The target was a Dedicator of cytokinesis protein 1-like protein from Euteleostomi, possibly a single domain of it.

Target sequence: MWSAFDGEVFQIGRTKGLPFLQDTLDALFNIMMENSDSDTFDTLVFDSLVFIIGLISDRKFQHFNPVLETYIRKHFSATLAYTKLTKVLKNYVENAERLTEQLLKAMKALEYIFKFIVRSRVLFNQLYENKGEADFMESLRNLFTSFNEMMNLNSENTGMVKFPSHVHYVSICIMLPYG

Its site was mostly helical and largely hydrophobic, and the binder was a 74-residue minibinder that met it with two helices.

Starting binder sequence: EEEEEEEEEEEKEELLERLQEAADEFLDEKGEVKLEEVKGEGEEMKEKVKKETRKLKRAFRRLIKALVEFYYAN

The two are predicted to dock like this:
Amino acid sequence: MWSAFDGEVFQIGRTKGLPFLQDTLDALFNIMMENSDSDTFDTLVFDSLVFIIGLISDRKFQHFNPVLETYIRKHFSATLAYTKLTKVLKNYVENAERLTEQLLKAMKALEYIFKFIVRSRVLFNQLYENKGEADFMESLRNLFTSFNEMMNLNSENTGMVKFPSHVHYVSICIMLPYG
Amino acid sequence: EEEEEEEEEEEKEELLERLQEAADEFLDEKGEVKLEEVKGEGEEMKEKVKKETRKLKRAFRRLIKALVEFYYAN
């Protein structure tokens, strides 16, 4: 019934890239939620999320930051993502020497990664009345302690974790992350 | 003098191609790693990995196109 106008209405959408960003992020978190009893896809989803965040952090695309903020606040619904994202991030931090490239990319996306974690926990609390909140807060403290330990090592030995200072490095990392 | 629009269109297409290739390469690598990890879990799981990877590649390419179009429109 509604055929030719579905595509056009979608493209005329108010926030120029929101439908495509929402579709992509929904696809990622649906993979994670549909496999909630398994960690099989967790690093694929995590690294893909880091890739997307890195992409829109480029100065060329920074006008999409409000779109990502809107997604997190209004459309994100993955209530169990907080456990999986925290676990992957912790693994990268604890294995930083072996997983240096993955960790470097994750740290560039860290602000948004934590926003997803926190929003996921808020949604979880709405369903389960703060079940496990003390354990969650402890896991966050442990993660931040690991970050602080890693950052102290980095300040004395700059070879392990090093961030480019500019948006161009995000674009280059996107182009060369796996070459 | 009046070649700014043509030169800008060439820059746009080059950027689009570079970003889409980077996304394709990223997802191809992640998909291959995951396929190796699930090699012993049977054909159904391998097909699921391939299907999700293809779906993500289409979504990433559409998103990148939207980002590039927005950048050059503003």

The binder's second helix ran along the site, placing M45 and V49 on target F41, then L56, F60 and L63 among target F20, T24, L28, I31, F51 and I52, and L67 against target L55, F61 and F64. The first helix added F26 against target F51 and a salt bridge from K30 to target D47. All structures and outcomes here were predicted by a model, and none was tested in the laboratory. Each design was built on and compared with the parent sequence, meaning the best one up to that point.

L56Y was predicted to weaken binding greatly. In the parent sequence, this second-helix leucine nestled among target A27, L28, I31 and L44, whereas the tyrosine variant could not be placed reliably. That aliphatic pocket probably had little room for a ring or its polar hydroxyl. The starting design remained the parent sequence.

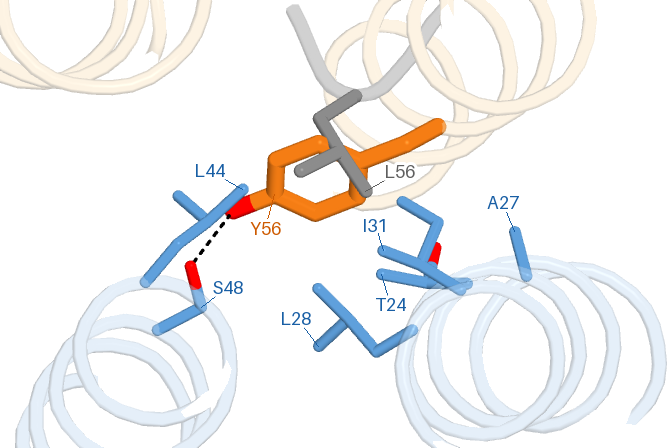
L56Y is shown with target A27, L28, I31 and L44, with the old side chain in gray, the new one in orange and target residues in blue. Only one of the repeated predictions is pictured each time, with dashes for its possible hydrogen bonds; the discussion ignores those that don't recur across predictions.

The pair K30R/F60H ranked far lower and was dropped. Arginine preserved the salt bridge to target D47 but lost the lysine's packing against target L44 and D47. Histidine still met target F51 and I52, though no longer T24 and S48, and binder L15 and M45 lost their contacts too. A smaller, more polar ring may have filled the middle of the site poorly, but neither mutation was tested alone.

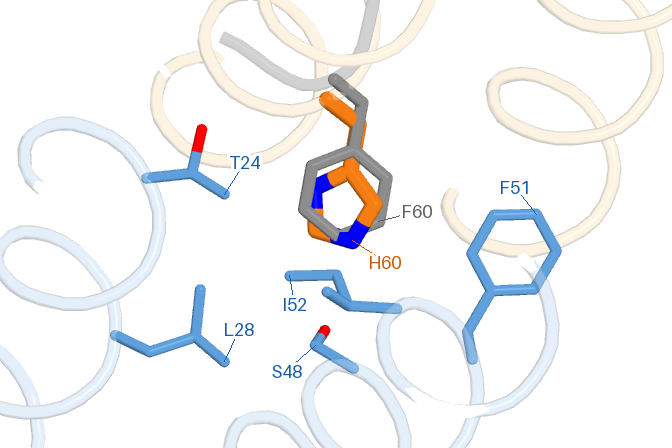
F60H is shown among target T24, L28, S48, F51 and I52.

With V38Q/F60T, the design was much less likely to bind, by the model. Binder V38 had only grazed target T40, while F60 had lain against target T24, S48, F51 and I52. No dependable arrangement emerged for the variant. Trading that ring for a short polar side chain seemed the likelier cause, although V38Q could have contributed.

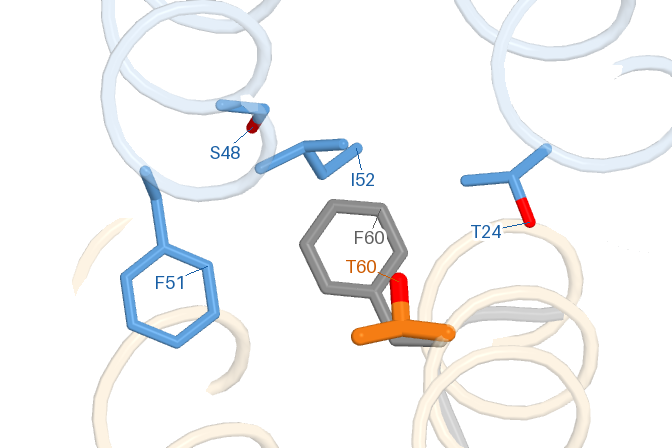
F60T appears with target T24, S48, F51 and I52.

F26Y, in the first helix, was predicted to be very damaging. The phenylalanine had rested on target D47, S48 and F51. Tyrosine added a hydrogen bond to the backbone of target D47 but left S48, and binder M45 came away from target F41. Accommodating the hydroxyl may have shifted the packing, a reminder that a new hydrogen bond can cost more than it returns.

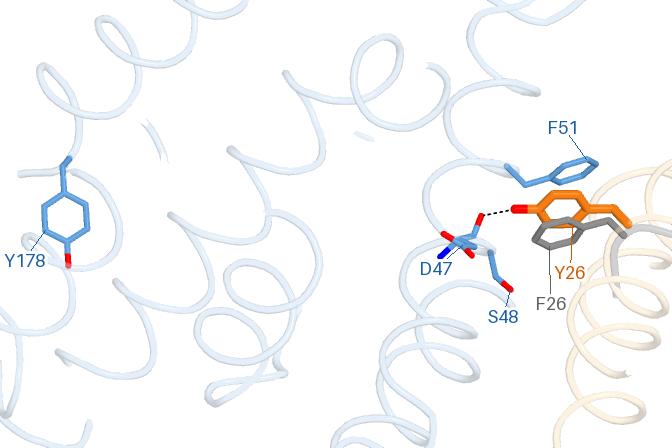
F26Y is drawn beside target D47, S48, F51 and Y178.

The R62Y design was expected to be a much weaker binder. Both side chains at this second-helix position leaned on target F20, so the contacts did not explain the drop. Pairing two aromatic rings can look attractive, but here the model preferred the flexible, charged arginine, which stayed.

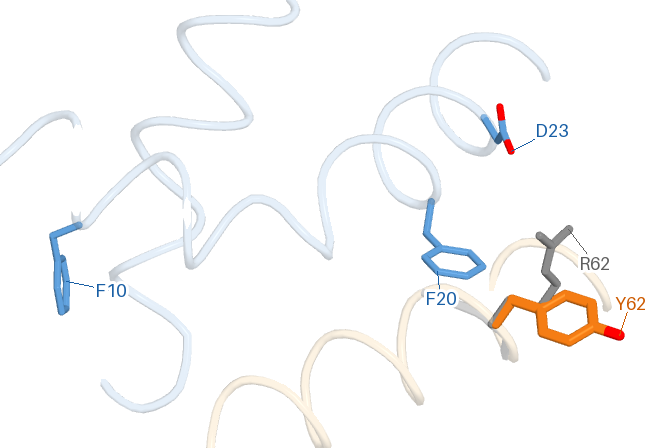
R62Y is shown near target F10, F20 and D23.

K48Q was predicted to be tolerated, ranking about level with the parent sequence. Glutamine kept this second-helix position against target F41 but lacked the lysine's hydrogen bond to target N35, suggesting that the bond mattered little. With no gain, the mutation was not carried forward.

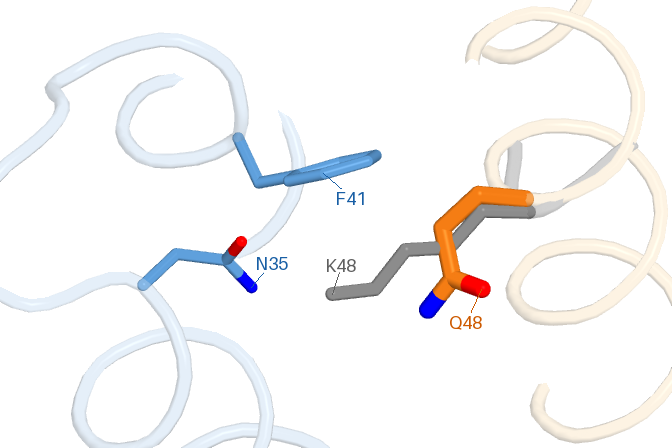
K48Q appears next to target N35 and F41.

N74L ranked far below the parent sequence. The asparagine, in a loop at the binder's C terminus, had no lasting contact with the target, yet with leucine there the model could not settle on a complex. No lost contact accounted for this, and N74 was retained.

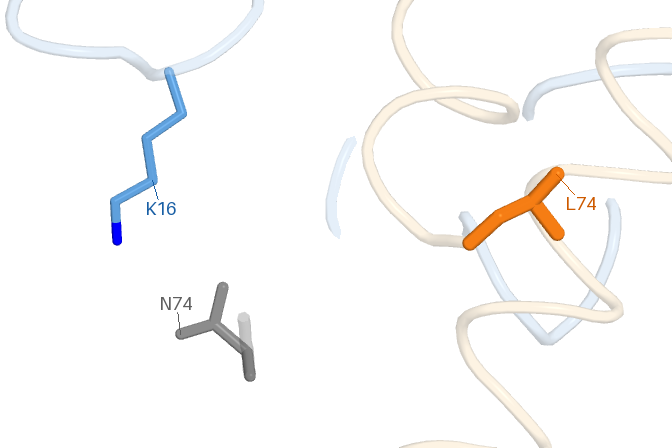
N74L is shown near target K16, with the variant overlaid on the earlier design's pose.

Together, K30M/L67R were predicted to weaken binding sharply, and the binder's placement became uncertain. Methionine could not reproduce the salt bridge from binder K30 to target D47, and arginine brought a charge to where binder L67 had met target L55, F61 and F64. Either removing a paired charge or burying an unpaired one could have done the harm.

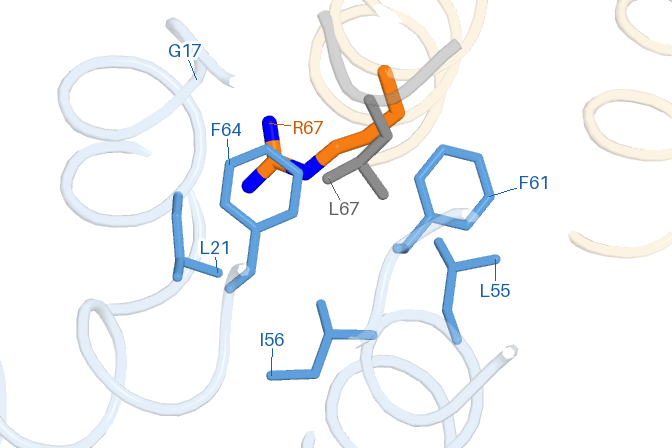
L67R is drawn among target L21, L55, I56, F61 and F64.

The first-helix pair L27I/K30Y made binding far less likely, by the model, with no well-defined complex. Binder L27 had only brushed target L44 and S48, whereas K30 had lain along target L44 and paired with D47. Tyrosine removed that positive charge, and β-branched isoleucine generally suits helices less well than leucine, but their effects could not be separated.

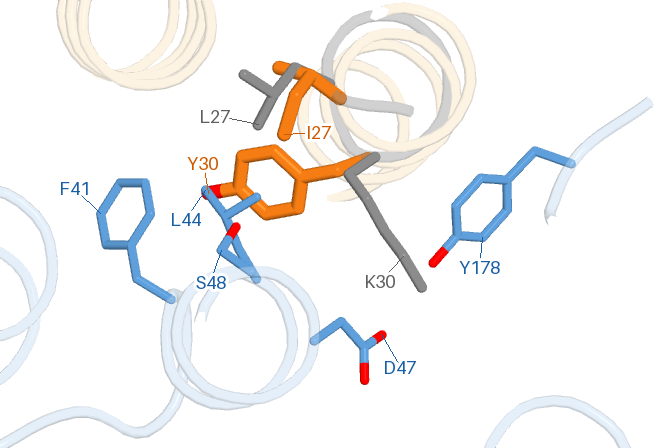
L27I/K30Y is shown with target F41, L44, D47 and S48, with the variant overlaid on the earlier design's pose.

E29L was predicted to strengthen binding, and this design became the parent sequence. Neither glutamate nor leucine at this first-helix position touched the target consistently, although binder L63 gained a contact with target I52. The benefit was therefore probably indirect, perhaps from steadying the helix or removing a negative charge from a very acidic binder.

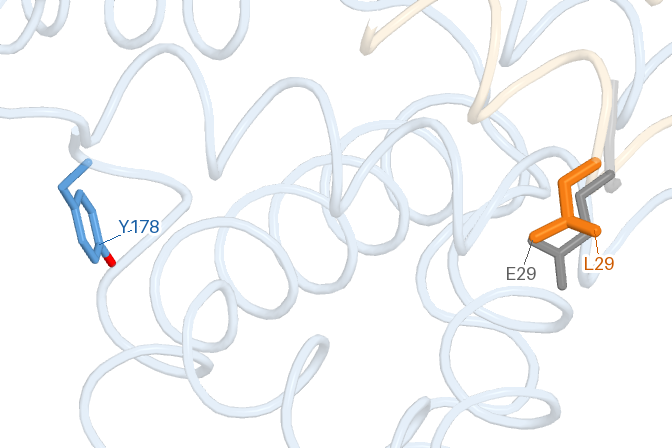
E29L appears with target Y178.

On that background, F26I/M45A ranked much lower. Binder F26 had covered target D47, S48 and F51, and M45 had rested on target F41, but the variant had no trustworthy placement. Both mutations reduced hydrophobic surface, one on each helix, so either or both may have been responsible.

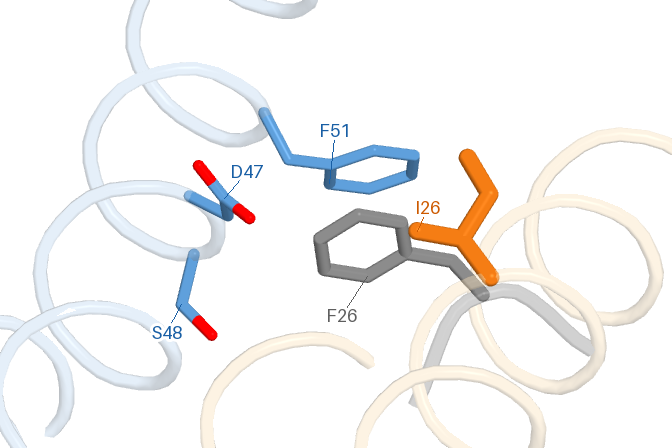
F26I is shown beside target D47, S48 and F51, with the variant overlaid on the earlier design's pose.

L63I was expected to give a far weaker binder. In the parent sequence, this second-helix leucine reached target F20, L21, T24 and I52; with isoleucine, the model found no convincing fit. The two side chains match in size and are similarly hydrophobic, which pointed to shape: branching nearer the backbone probably suited this pocket badly.

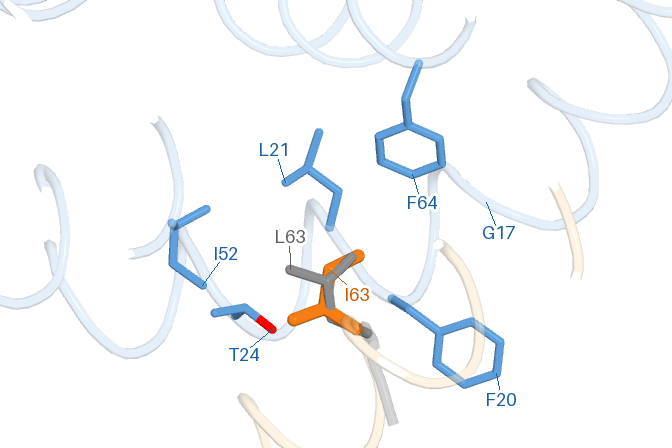
L63I is drawn among target F20, L21, T24, I52 and F64.

The second-helix pair E52I/L67M was predicted to be advantageous, and both mutations joined E29L in the parent sequence. Binder E52 had touched target I31 while sitting near the like charge of target E34. Isoleucine removed that likely repulsion and reached both I31 and F41 on the target. Methionine kept the leucine's partners, target L55, F61 and F64. The gain came even though binder F70 lost contact with target G13, and binder Y71 with target F61. E52I offered the clearer chemical explanation, but no design isolated it.

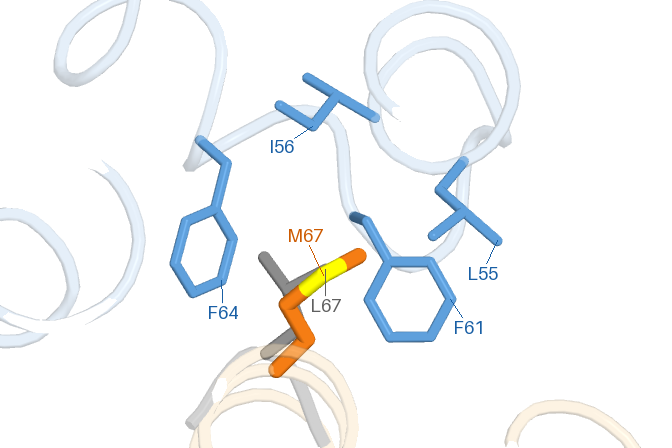
L67M appears among target L55, I56, F61 and F64.

A22K ranked higher and was carried into the parent sequence. The first-helix alanine had scarcely reached target F51, whereas lysine lay against the ring, and binder F70 regained its contact with target G13. Lysine's long hydrocarbon stem can cover an aromatic surface while its charged tip stays in water, which may explain the improvement.

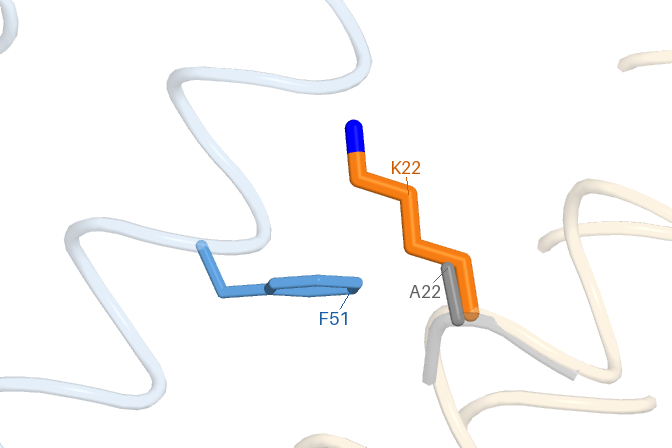
A22K is shown beside target F51.

K30V/K48R was predicted to be severely damaging, and the binder adopted a different pose. Binder position 30 gave up target L44 and the salt bridge with D47, landing instead on target D23. Arginine at 48 held no steady contact, where lysine had engaged target N35 and F41. Because K48Q had been tolerated earlier, K30V was the stronger suspect, though arginine need not behave like glutamine.

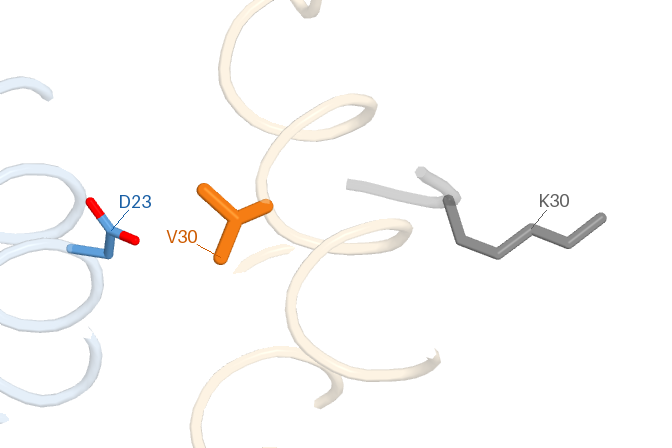
K30V is drawn with target D23, with the old binder overlaid on the new pose.

F70W left the design about as likely to bind as before, by the model. Near the end of the second helix, tryptophan kept the phenylalanine's contacts with target H63 and F64 but not with G13. The larger ring apparently found nothing more to use, and F70 stayed.

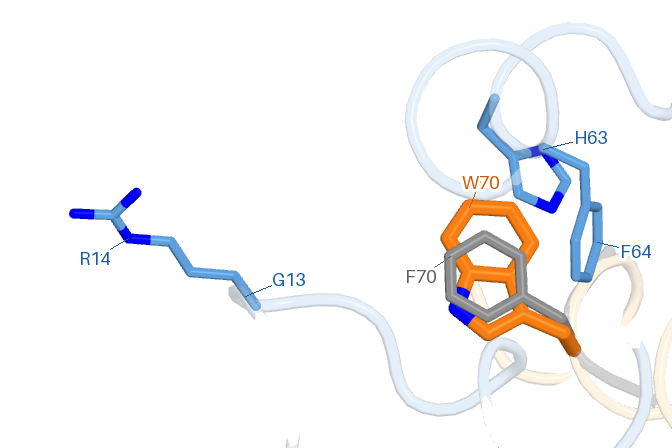
F70W appears with target G13, R14, H63 and F64.

F70V ranked about the same as the parent sequence and was not adopted. Valine touched only target F64, giving up G13 and H63. Since both a larger and a smaller hydrophobic residue were accepted, this position seemed to lie at a forgiving edge of the interface.

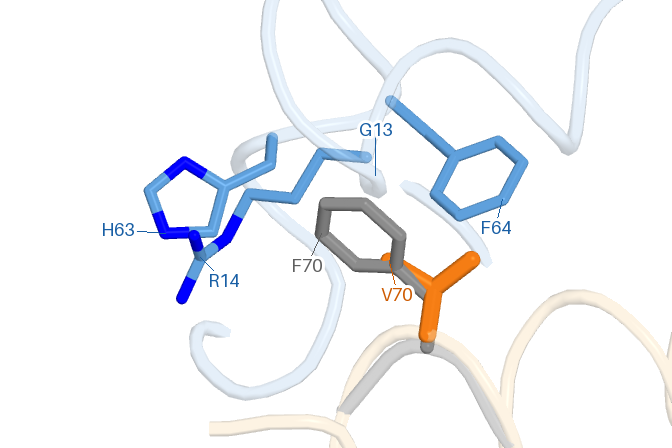
F70V is shown with target G13, R14, H63 and F64.

K55F was predicted to leave binding essentially unchanged. The second-helix lysine had only skimmed target A27. Phenylalanine made fuller contact there, but binder A59 lost both its packing and its backbone hydrogen bond with target T24. The gain and loss may have cancelled, and K55 was kept.

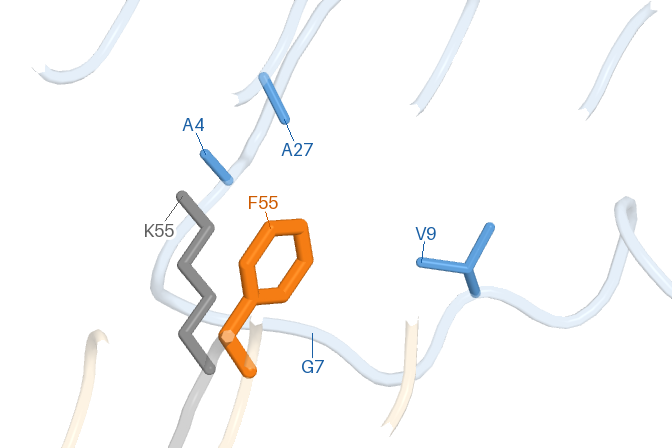
K55F is drawn near target A4, G7, V9 and A27.

The best design overall carried A22K/E29L/E52I/L67M. It ranked far above the starting design, and its interface was predicted with confidence.

Final binder sequence: EEEEEEEEEEEKEELLERLQEKADEFLDLKGEVKLEEVKGEGEEMKEKVKKITRKLKRAFRRLIKAMVEFYYAN

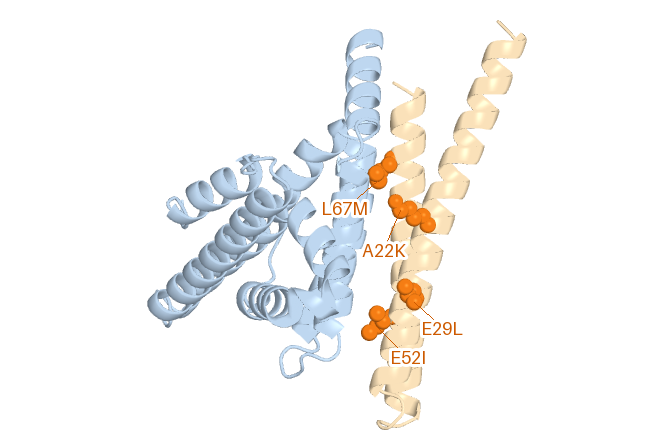
The whole final complex is shown with the target in pale blue, the binder in pale orange and the side chains that differ from the start as orange spheres.

For this target, the predictions favored a row of closely fitted hydrophobic side chains on the binder's second helix: leucine at 56 against target L28, I31 and L44, phenylalanine at 60 against target F51 and I52, and leucine at 63 against target F20, L21 and T24. Flanking them, isoleucine at 52 and methionine at 67 were favored as a pair, covering target I31 and F41 at one end and target L55, I56, F61 and F64 at the other. On the first helix, the model preferred phenylalanine at 26 and lysine at 22 around target F51, with leucine at 29 helping without a direct contact. Lysine at 30, paired with target D47, also appeared worth keeping, although it was only ever replaced alongside another mutation. Binder positions 48, 55 and 70 allowed some variation.

The predictions argued against tyrosine at binder positions 26, 56 and 62, isoleucine at 63 and leucine at 74. Less directly, the paired mutations cautioned against small or polar residues at 60, a positive charge at 67 and an acidic residue near target E34. Overall, the model favored preserving the exact shapes at the center of the interface, where even conservative mutations were costly, and seeking gains in the positions around it.